# Nanobody design against a PrcB C-terminal domain-containing protein

The target was a PrcB C-terminal domain-containing protein from Mediterraneibacter, or possibly one domain of it.

Target sequence: MERKKQSMWKTFALAFCLLLSLEAGGCVRQEKKNSEQHELEIKVVTEEAIPEELMSLIEKNKKTPFRLTFADQGKLYLAEGYGEQKTTGYSVEVDRLCETQETVYIHTGLLGPEKGEEKKEIATYPYVVVELEETEKNIRFE

Starting nanobody, numbered sequentially along the chain: QVQLVESGGGLVQAEGSLRLSCLVSGDTSSFGRVGWYRQAPGKQREFVARINALGVPRYADSVRGRFTISKDNSKKTLYLQMGSLQPEDTAVYYCRLRRLGDYWGQGTQVTVSS

This is the structural model for those sequences.
């Protein structure tokens, strides 16, 4: 199920995003035909709270951009990584998390170091993990 | 629309401590990247500390070891615990939120006397 859904999601997300990419904003401010979207509480999971198996998958995939879903004990985890960065100071921020009757949408962005922030010239692998209640809905990374 | 309201500034003697708070309202979720900046008279606004969505803090060199940033998602409040304060820390301190936009608070004055 995840393998087939992952492939179909990437295909649909790309085509859908092409039609709306210039107008991207918050979930309720996008120009979409299906505007009945409900914002979800964004529950970012700390590293200590990530299930061990999911952490292993993140470590395995971290060097290139990745998107993962992982169900555990009644929860659904959405993970997105941006691959290798040249320095410290990068973080992944969740810009939007919302749902329709059929689909959960998540959008993230990568932010770099602040001006005046100490940074080191070492490789880093920024990612974020968001927790939801387990759902039958499709998951779409935008 | 998002609003940021700082509080907790004031006058304190050198080596003293203050705790700043920033209440975030109007957002439907937890924080994105949130942080503190400061501006001393006649100087540019400078970075002090930030905390990302994973709870990882970062600090300017000038405050590392003396200041601690934290947040309480349930209260939608960002904190800056400032210790070992020096006259050079005198500034207006601003709360900043980066998520879908870039939001700033009105600032709170911190004055450290020698």
């Amino acid at each position: 199920m995840e393998r087939k859904k992952q492939s179909m999601w990437k295909t649909f997300a790309l085509a859908f995003c092409l039609l709306l990419s210039l107008e991207a904003g918050g979930c309720v401010r996008q120009e979409k035909k299906n505007s009945e979207q409900h914002e979800l509480e964004i529950k970012v999971v700390t590293e200590e709270a990530i299930p061990e198996e999911l952490m292993s998958l993140i470590e395995k995939n971290k060097k290139t951009p990745f998107r993962l879903t992982f169900a555990d004990q009644g929860k659904l985890y959405l993970a997105e990584g941006y691959g290798e960065q040249k320095t410290t100071g990068y973080s992944v921020e969740v810009d939007r998390l919302c749902e329709t009757q059929e689909t959960v949408y998540i959008h993230t962005g990568l932010l770099g170091p602040e001006k005046g922030e100490e940074k080191k010239e070492i490789a880093t692998y920024p990612y974020v993990v968001v927790e939801l209640e387990e759902t039958e809905k499709n998951i779409r990374f935008e | 629309q998002v609003q940021l309201v700082e509080s907790g500034g004031g006058l304190v003697q050198a080596e003293g401590s203050l705790r700043l708070s920033c209440l975030v309202s109007g957002d439907t979720s937890s924080f994105g990247r949130v942080g503190w900046y400061r501006q001393a008279p006649g100087k540019q606004r400078e970075f002090v500390a930030r905390i990302n969505a994973l709870g990882v803090p970062r600090y300017a060199d000038s405050v590392r070891g003396r200041f601690t940033i934290s947040k309480d998602n349930s209260k939608k409040t960002l904190y800056l615990q400032m210790g070992s304060l020096q006259p050079e820390d005198t500034a207006v301190y601003y709360c900043r939120l980066r998520r879908l936009g870039d939001y700033w608070g009105q600032g709170t004055q911190v004055t450290v006397s020698s």

All structures and binding effects were predicted from modelled interfaces, not measured.

## Round 1: Ser30Trp/Gly32Arg/Asn52Leu/Leu100Ser

The starting nanobody served as the reference, the design to beat. Its Ser30 grazed target Ile42, Gly32 grazed target Glu93, Asn52 lay near target Ser91 and Glu93, and Leu100 packed against target Asp95. The predicted verdict was destabilizing for binding. No reliable pose emerged, so no single replacement could be blamed.

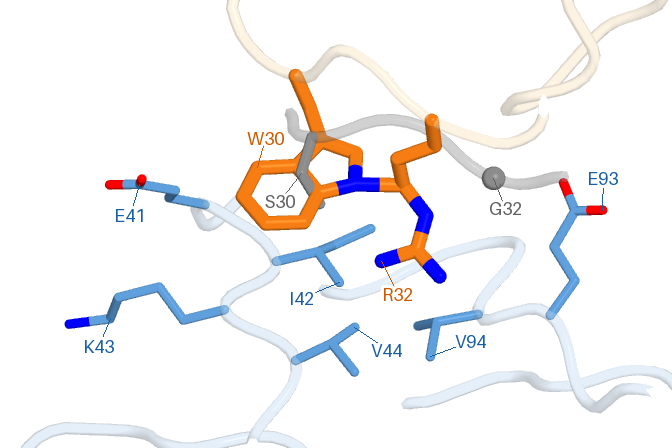
Ser30Trp and Gly32Arg near target Ile42, Val44 and Glu93, with old side chains gray, new ones orange and target residues blue. Here and below, any dashes link polar atoms that lie close in one sampled model; the text follows the consensus of the predictions, so the two can differ.

## Round 2: Phe31Val/Arg58Gly/Arg99Phe/Leu100Gly

Binder Phe31 had no steady contact, while Arg58 formed a salt bridge with target Glu117 and a hydrogen bond to the Glu118 backbone. In CDR3, Arg99 brushed target Ile42, Val94 and Asp95, and Leu100 rested on Asp95.

The variant was predicted to bind far better and became the reference. Phe99 packed against target Ile42, both glycines made only faint contact, and Val31 made none steadily. The new hydrophobic pairing may have helped, but its share could not be separated.

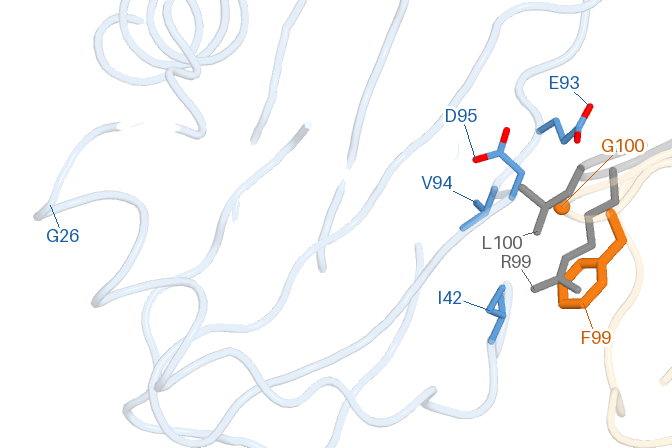
Arg99Phe and Leu100Gly beside target Ile42, Glu93, Val94 and Asp95.

## Round 3: Ala53Val/Gly58Ala

In CDR2, Ala53 rested on target Val44 and Gly58 skimmed target Glu117. With these replacements, binding was expected to stay about the same, and the reference stood. Val53 kept the Val44 contact and Ala58 packed against Glu117, but binder Tyr59 and Asp61 lost contacts with target Glu118, perhaps cancelling any gain.

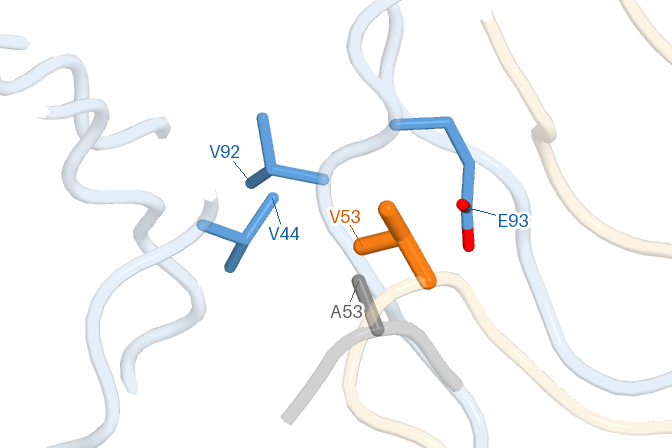
Ala53Val near target Val44, Val92 and Glu93.

## Round 4: Asn52Leu

Asn52 in CDR2 lay against target Ser91. Introducing leucine gave much looser predicted binding, and it was dropped. Leu52 still touched Ser91, but binder Ala53 left target Val44. Leucine cannot hydrogen-bond through its side chain, which probably made it a poor neighbour for the serine hydroxyl.

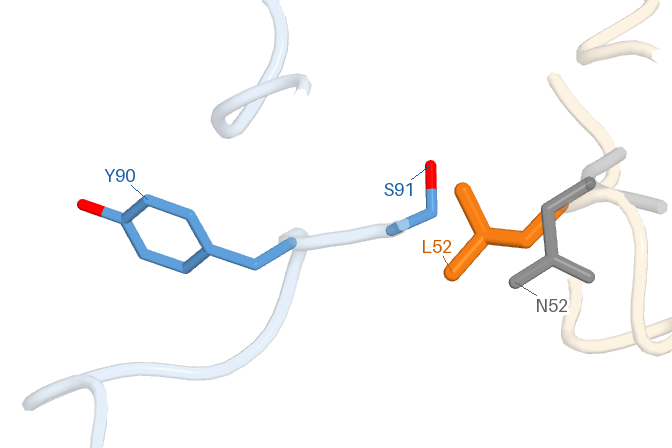
Asn52Leu beside target Tyr90 and Ser91.

## Round 5: Arg33Gln/Ala53Phe

Arg33 in CDR1 hydrogen-bonded to target Ser91 and the backbones of Gly89 and Gly112, packed against Leu111 and formed a salt bridge with Glu114. Binder Ala53 touched target Val44.

The pair was computed to destabilize binding and was not kept. Gln33 retained only the Ser91 bond, while Phe53 covered target Val44, Tyr127 and Val128. The added packing apparently could not make up for the arginine's network.

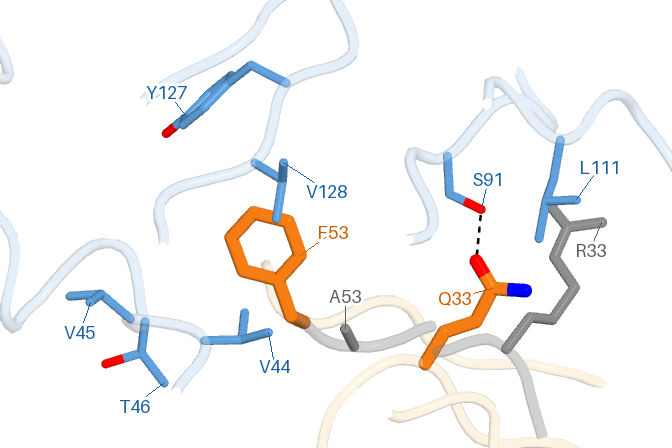
Arg33Gln and Ala53Phe with target Val44, Ser91, Leu111, Tyr127 and Val128.

## Round 6: Arg50Glu

Arg50 in CDR2 formed a salt bridge with target Glu117. The variant was predicted to bind far worse and was discarded. It had no dependable pose, plausibly because reversing the charge turned attraction to this acidic loop into repulsion.

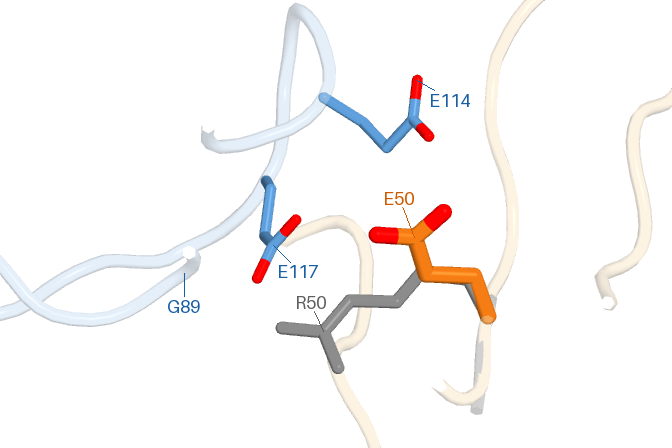
Arg50Glu laid onto the earlier design's pose, near target Gly89, Glu114 and Glu117.

## Round 7: Arg33Ser/Gly58Tyr

Binder Arg33 linked target Gly89, Ser91, Leu111, Gly112 and Glu114, while Gly58 only grazed target Glu117. With both replaced, binding was expected to weaken, so the reference stayed.

Ser33 hydrogen-bonded to target Glu93 instead, Tyr58 packed against target Gly89 and Glu117, and binder Phe99 lost target Ile42. Serine probably lacked the reach and charge to stand in for arginine, though the tyrosine may also have contributed.

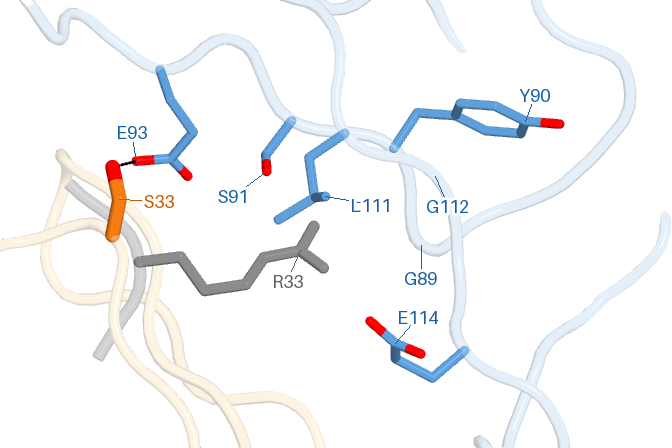
Arg33Ser among target Gly89, Ser91, Glu93, Leu111 and Glu114.

## Round 8: Arg96Glu

Arg96 in CDR3 made only slight contact with target Glu114. Introducing glutamate gave far looser modelled binding, and it was rejected. Glu96 had no steady partner. Charges act beyond touching distance, so repulsion from the target's Glu114 was a likely cause.

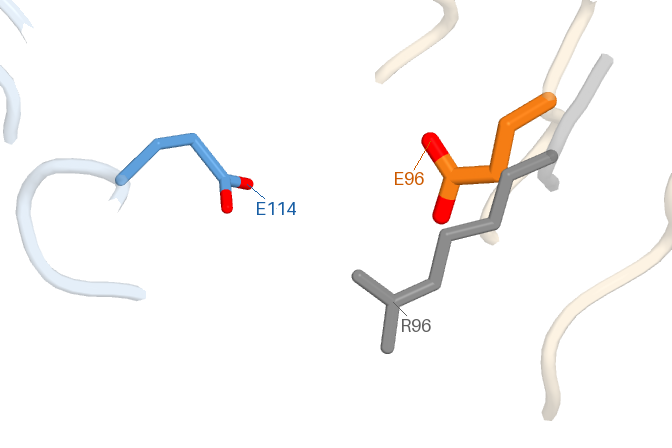
Arg96Glu near target Glu114.

## Round 9: Val34Tyr/Ala53Phe/Pro57Ala/Phe99Arg

Binder Val34 and Pro57 had no steady target contact, Ala53 touched target Val44, and Phe99 packed against target Ile42. The predicted verdict was neutral for binding, leaving the reference unchanged.

Tyr34 and Ala57 stayed off the target, Phe53 kept Val44, and Arg99 lay against target Asp95 instead of Ile42. Gains and losses may have offset each other.

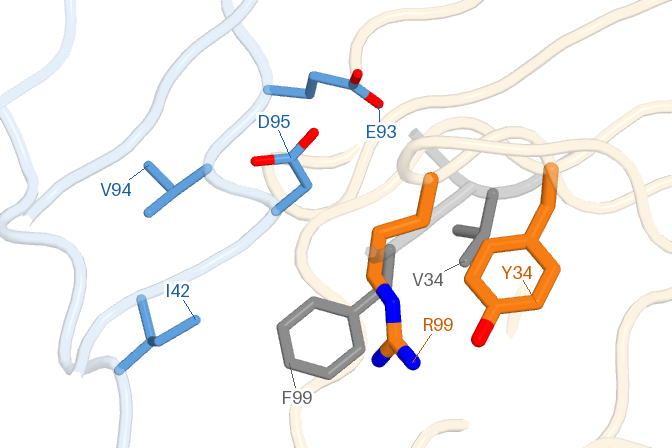
Phe99Arg and Val34Tyr, with target Ile42, Glu93, Val94 and Asp95.

## Round 10: Gly32Ser

Gly32 in CDR1 had no steady contact with the target. The serine variant was predicted to bind far better and became the reference.

Ser32 had no steady contact either. Binder Leu54 gained target Thr46, while Asn52 and Ala53 lost their packing against target Ser91 and Val44. These shifts did not explain so large a gain, although serine may have steadied the loop by being less flexible than glycine.

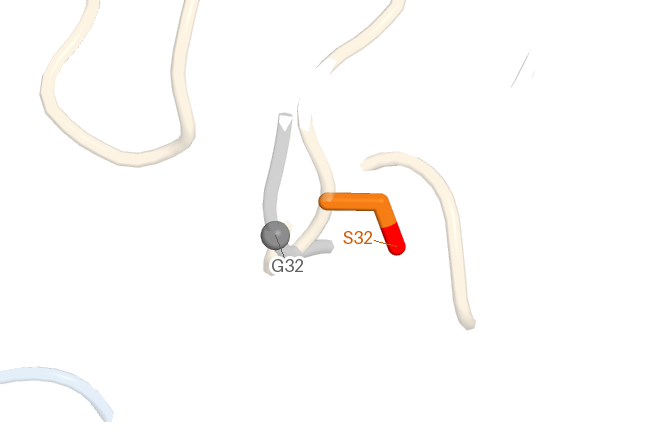
Gly32Ser, with no target residue close enough to be drawn.

## Round 11: Val34Lys/Phe99Arg

Binder Val34 made no steady contact, and Phe99 now packed against target Ile42 and Asp95. With these replacements, binding was expected to weaken, and neither was kept.

Lys34 found no partner, and Arg99 only brushed target Glu93 and Asp95. Lost Ile42 packing may have mattered, but round 9 had tolerated that loss, so the lysine or the changed background could also have been responsible.

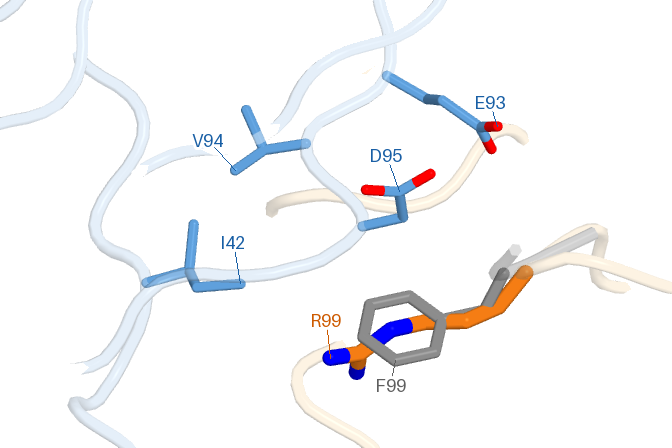
Phe99Arg near target Ile42, Glu93, Val94 and Asp95.

## Round 12: Val31Ile/Arg98Val

In this reference, Val31 in CDR1 packed against target Ile42 and Val44, and Arg98 in CDR3 against target Leu111. Introducing the pair gave much looser predicted binding, and it was dropped.

Ile31 lost steady contact, Val98 scarcely reached Leu111, and binder Phe99 left target Asp95. Poorer fit at either position, or the loss of positive charge near an acidic surface, could have outweighed new packing by CDR2.

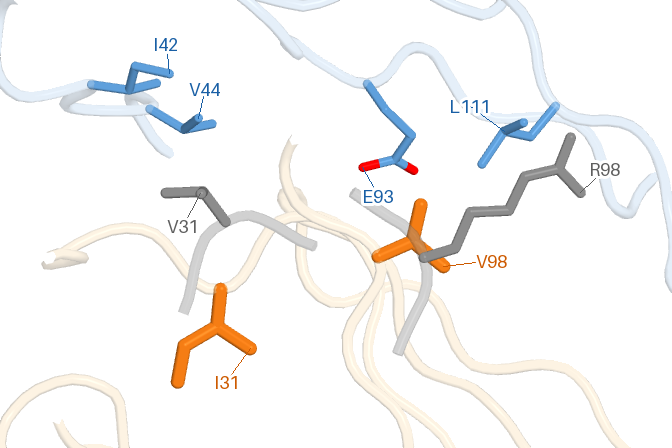
Arg98Val and Val31Ile with target Ile42, Val44, Glu93 and Leu111.

## Round 13: Phe99Pro

Binder Phe99 rested against target Ile42 and Asp95. The computed verdict was strongly destabilizing for binding, so phenylalanine stayed.

Pro99 touched target Glu93 instead, and binder Val31 lost target Ile42 and Val44. Proline both removed the aromatic ring and constrained the backbone, which probably disturbed the whole hydrophobic patch.

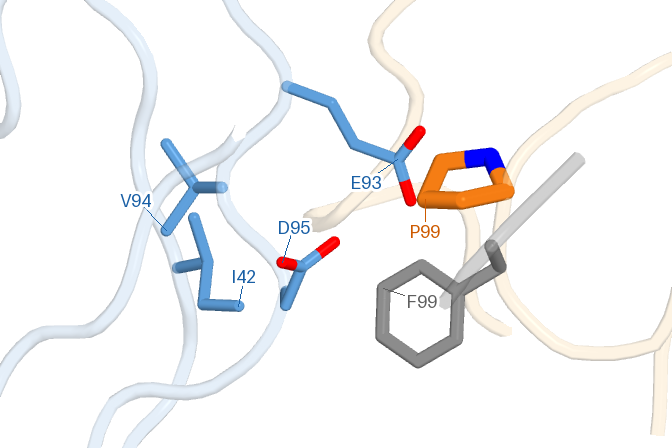
Phe99Pro near target Ile42, Glu93, Val94 and Asp95.

## Round 14: Ser29Phe/Asn52Asp

Ser29 in CDR1 had no steady contact, and Asn52 in CDR2 only grazed target Ser91. The variant was predicted to bind better and became the reference.

Asp52 packed against and hydrogen-bonded to Ser91, and the binder's Gly100 backbone gained a hydrogen bond to target Glu93. A carboxylate is a good acceptor for a serine hydroxyl, though an indirect effect of Phe29, which stayed off the target, remained possible.

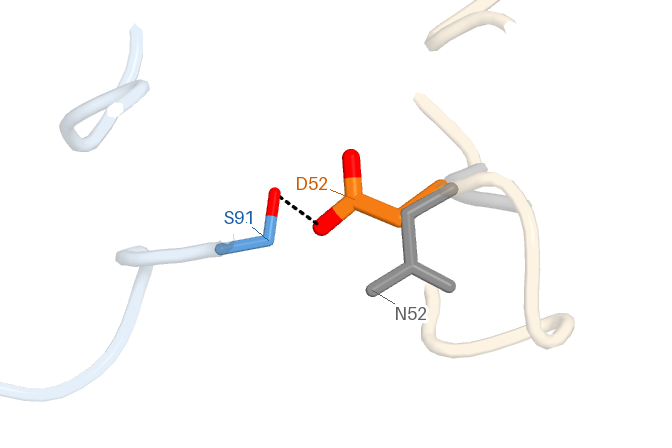
Asn52Asp beside target Ser91.

## Round 15: Leu54Met/Tyr59Glu

Binder Leu54 packed against target Val44 and Thr46, and Tyr59 shared a backbone hydrogen bond with target Glu118. With both replaced, binding was expected to weaken, and the reference held.

Met54 traded Val44 for target Tyr127 and Val128, and binder Gly100 lost its bond to target Glu93. Glu59 kept the backbone bond but brought a negative charge close to Glu118, a plausible penalty.

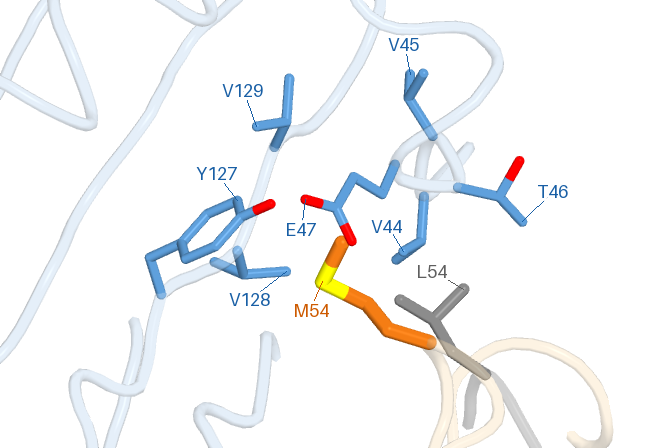
Leu54Met near target Val44, Thr46, Tyr127 and Val128.

## Round 16: Arg50Lys/Asp52Leu

Binder Arg50 formed a salt bridge with target Glu117, and Asp52 hydrogen-bonded to target Ser91. Introducing the pair gave looser predicted binding, and it was set aside.

Lys50 preserved the salt bridge and added a bond to the target's Gly89 backbone, whereas Leu52 touched Ser91 without a hydrogen bond. Together with round 4, this suggested that leucine was the costlier replacement.

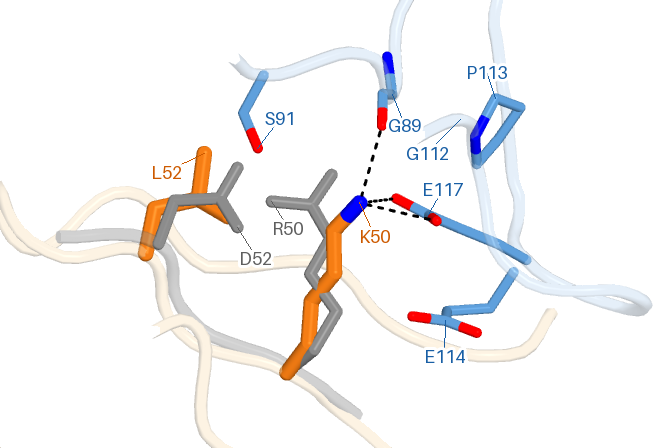
Arg50Lys and Asp52Leu with target Gly89, Ser91, Glu114 and Glu117.

## Round 17: Gly58Phe/Arg98Tyr

Binder Gly58 skimmed target Glu117, while Arg98 packed against target Leu111 and now formed a salt bridge with Glu93. The pair was computed to destabilize binding and was not adopted.

Tyr98 touched both partners but could not form the salt bridge. Phe58 packed against target Gly89 and Glu117, and binder Arg33 lost its Gly89 bond. The lost charge or crowding near Gly89 may have been responsible.

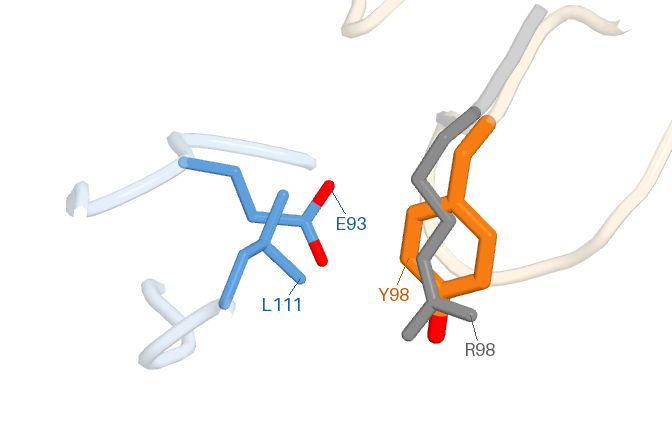
Arg98Tyr beside target Glu93 and Leu111.

## Round 18: Ser32Tyr/Ala53Leu/Gly58Arg/Phe99Arg

Binder Ser32 and Ala53 had no steady contact, Gly58 grazed target Glu117, and Phe99 packed against target Ile42 and Asp95. The variant was predicted to bind far worse and was discarded.

Tyr32 brushed target Ile42 and Val94, Leu53 reached target Val44, and Arg58 and Arg99 formed salt bridges with target Glu117 and Glu39, respectively. However, binder Arg98 lost its bridge to target Glu93. The new bridges apparently could not offset that loss and the removal of Ser32 and Phe99.

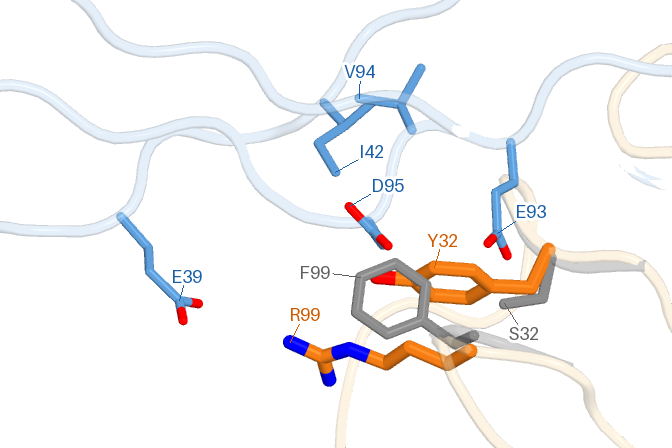
Phe99Arg and Ser32Tyr near target Glu39, Ile42, Val94 and Asp95.

## Final design

The best design came from round 14 and carried Ser29Phe/Phe31Val/Gly32Ser/Asn52Asp/Arg58Gly/Arg99Phe/Leu100Gly. It was predicted to bind far better than the start, with a confidently modelled interface.

Final sequence: QVQLVESGGGLVQAEGSLRLSCLVSGDTFSVSRVGWYRQAPGKQREFVARIDALGVPGYADSVRGRFTISKDNSKKTLYLQMGSLQPEDTAVYYCRLRFGGDYWGQGTQVTVSS

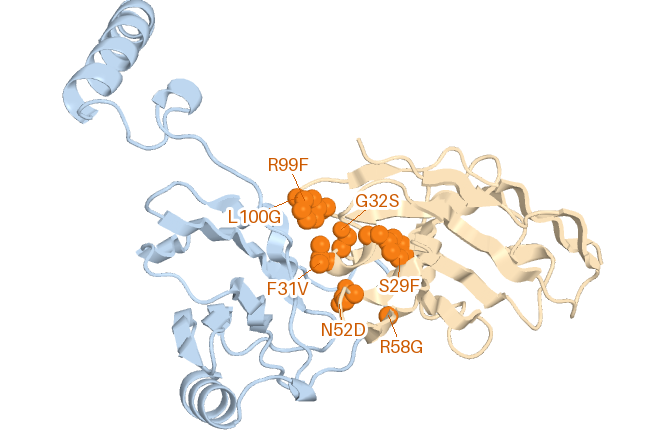
The whole final complex, with the target pale blue, the binder pale orange and side chains that differ from the start as orange spheres.

## What the target wanted from a binder

The predictions favored positive charge facing the target's glutamates: binder Arg33 and Arg96 at Glu114, Arg50 at Glu117, Arg64 at Glu118 and Arg98 at Glu93. Arg33 also supplied hydrogen bonds that shorter side chains could not match. In the framework, Tyr37 hydrogen-bonded to target Glu114 and Phe47 packed against Glu114 and Glu117, though neither was varied.

They also favored hydrophobic cover of target Ile42, Val44 and Thr46 by binder Val31, Leu54 and Phe99, a small polar partner such as Asp52 for target Ser91, and serine at binder position 32.

The clearest things to avoid in the binder were glutamate at 50 or 96, leucine at 52 and proline at 99. Replacing Arg33 or Arg98, or putting a large side chain at 58, was also disfavored in the predictions, although these changes were only tested alongside others.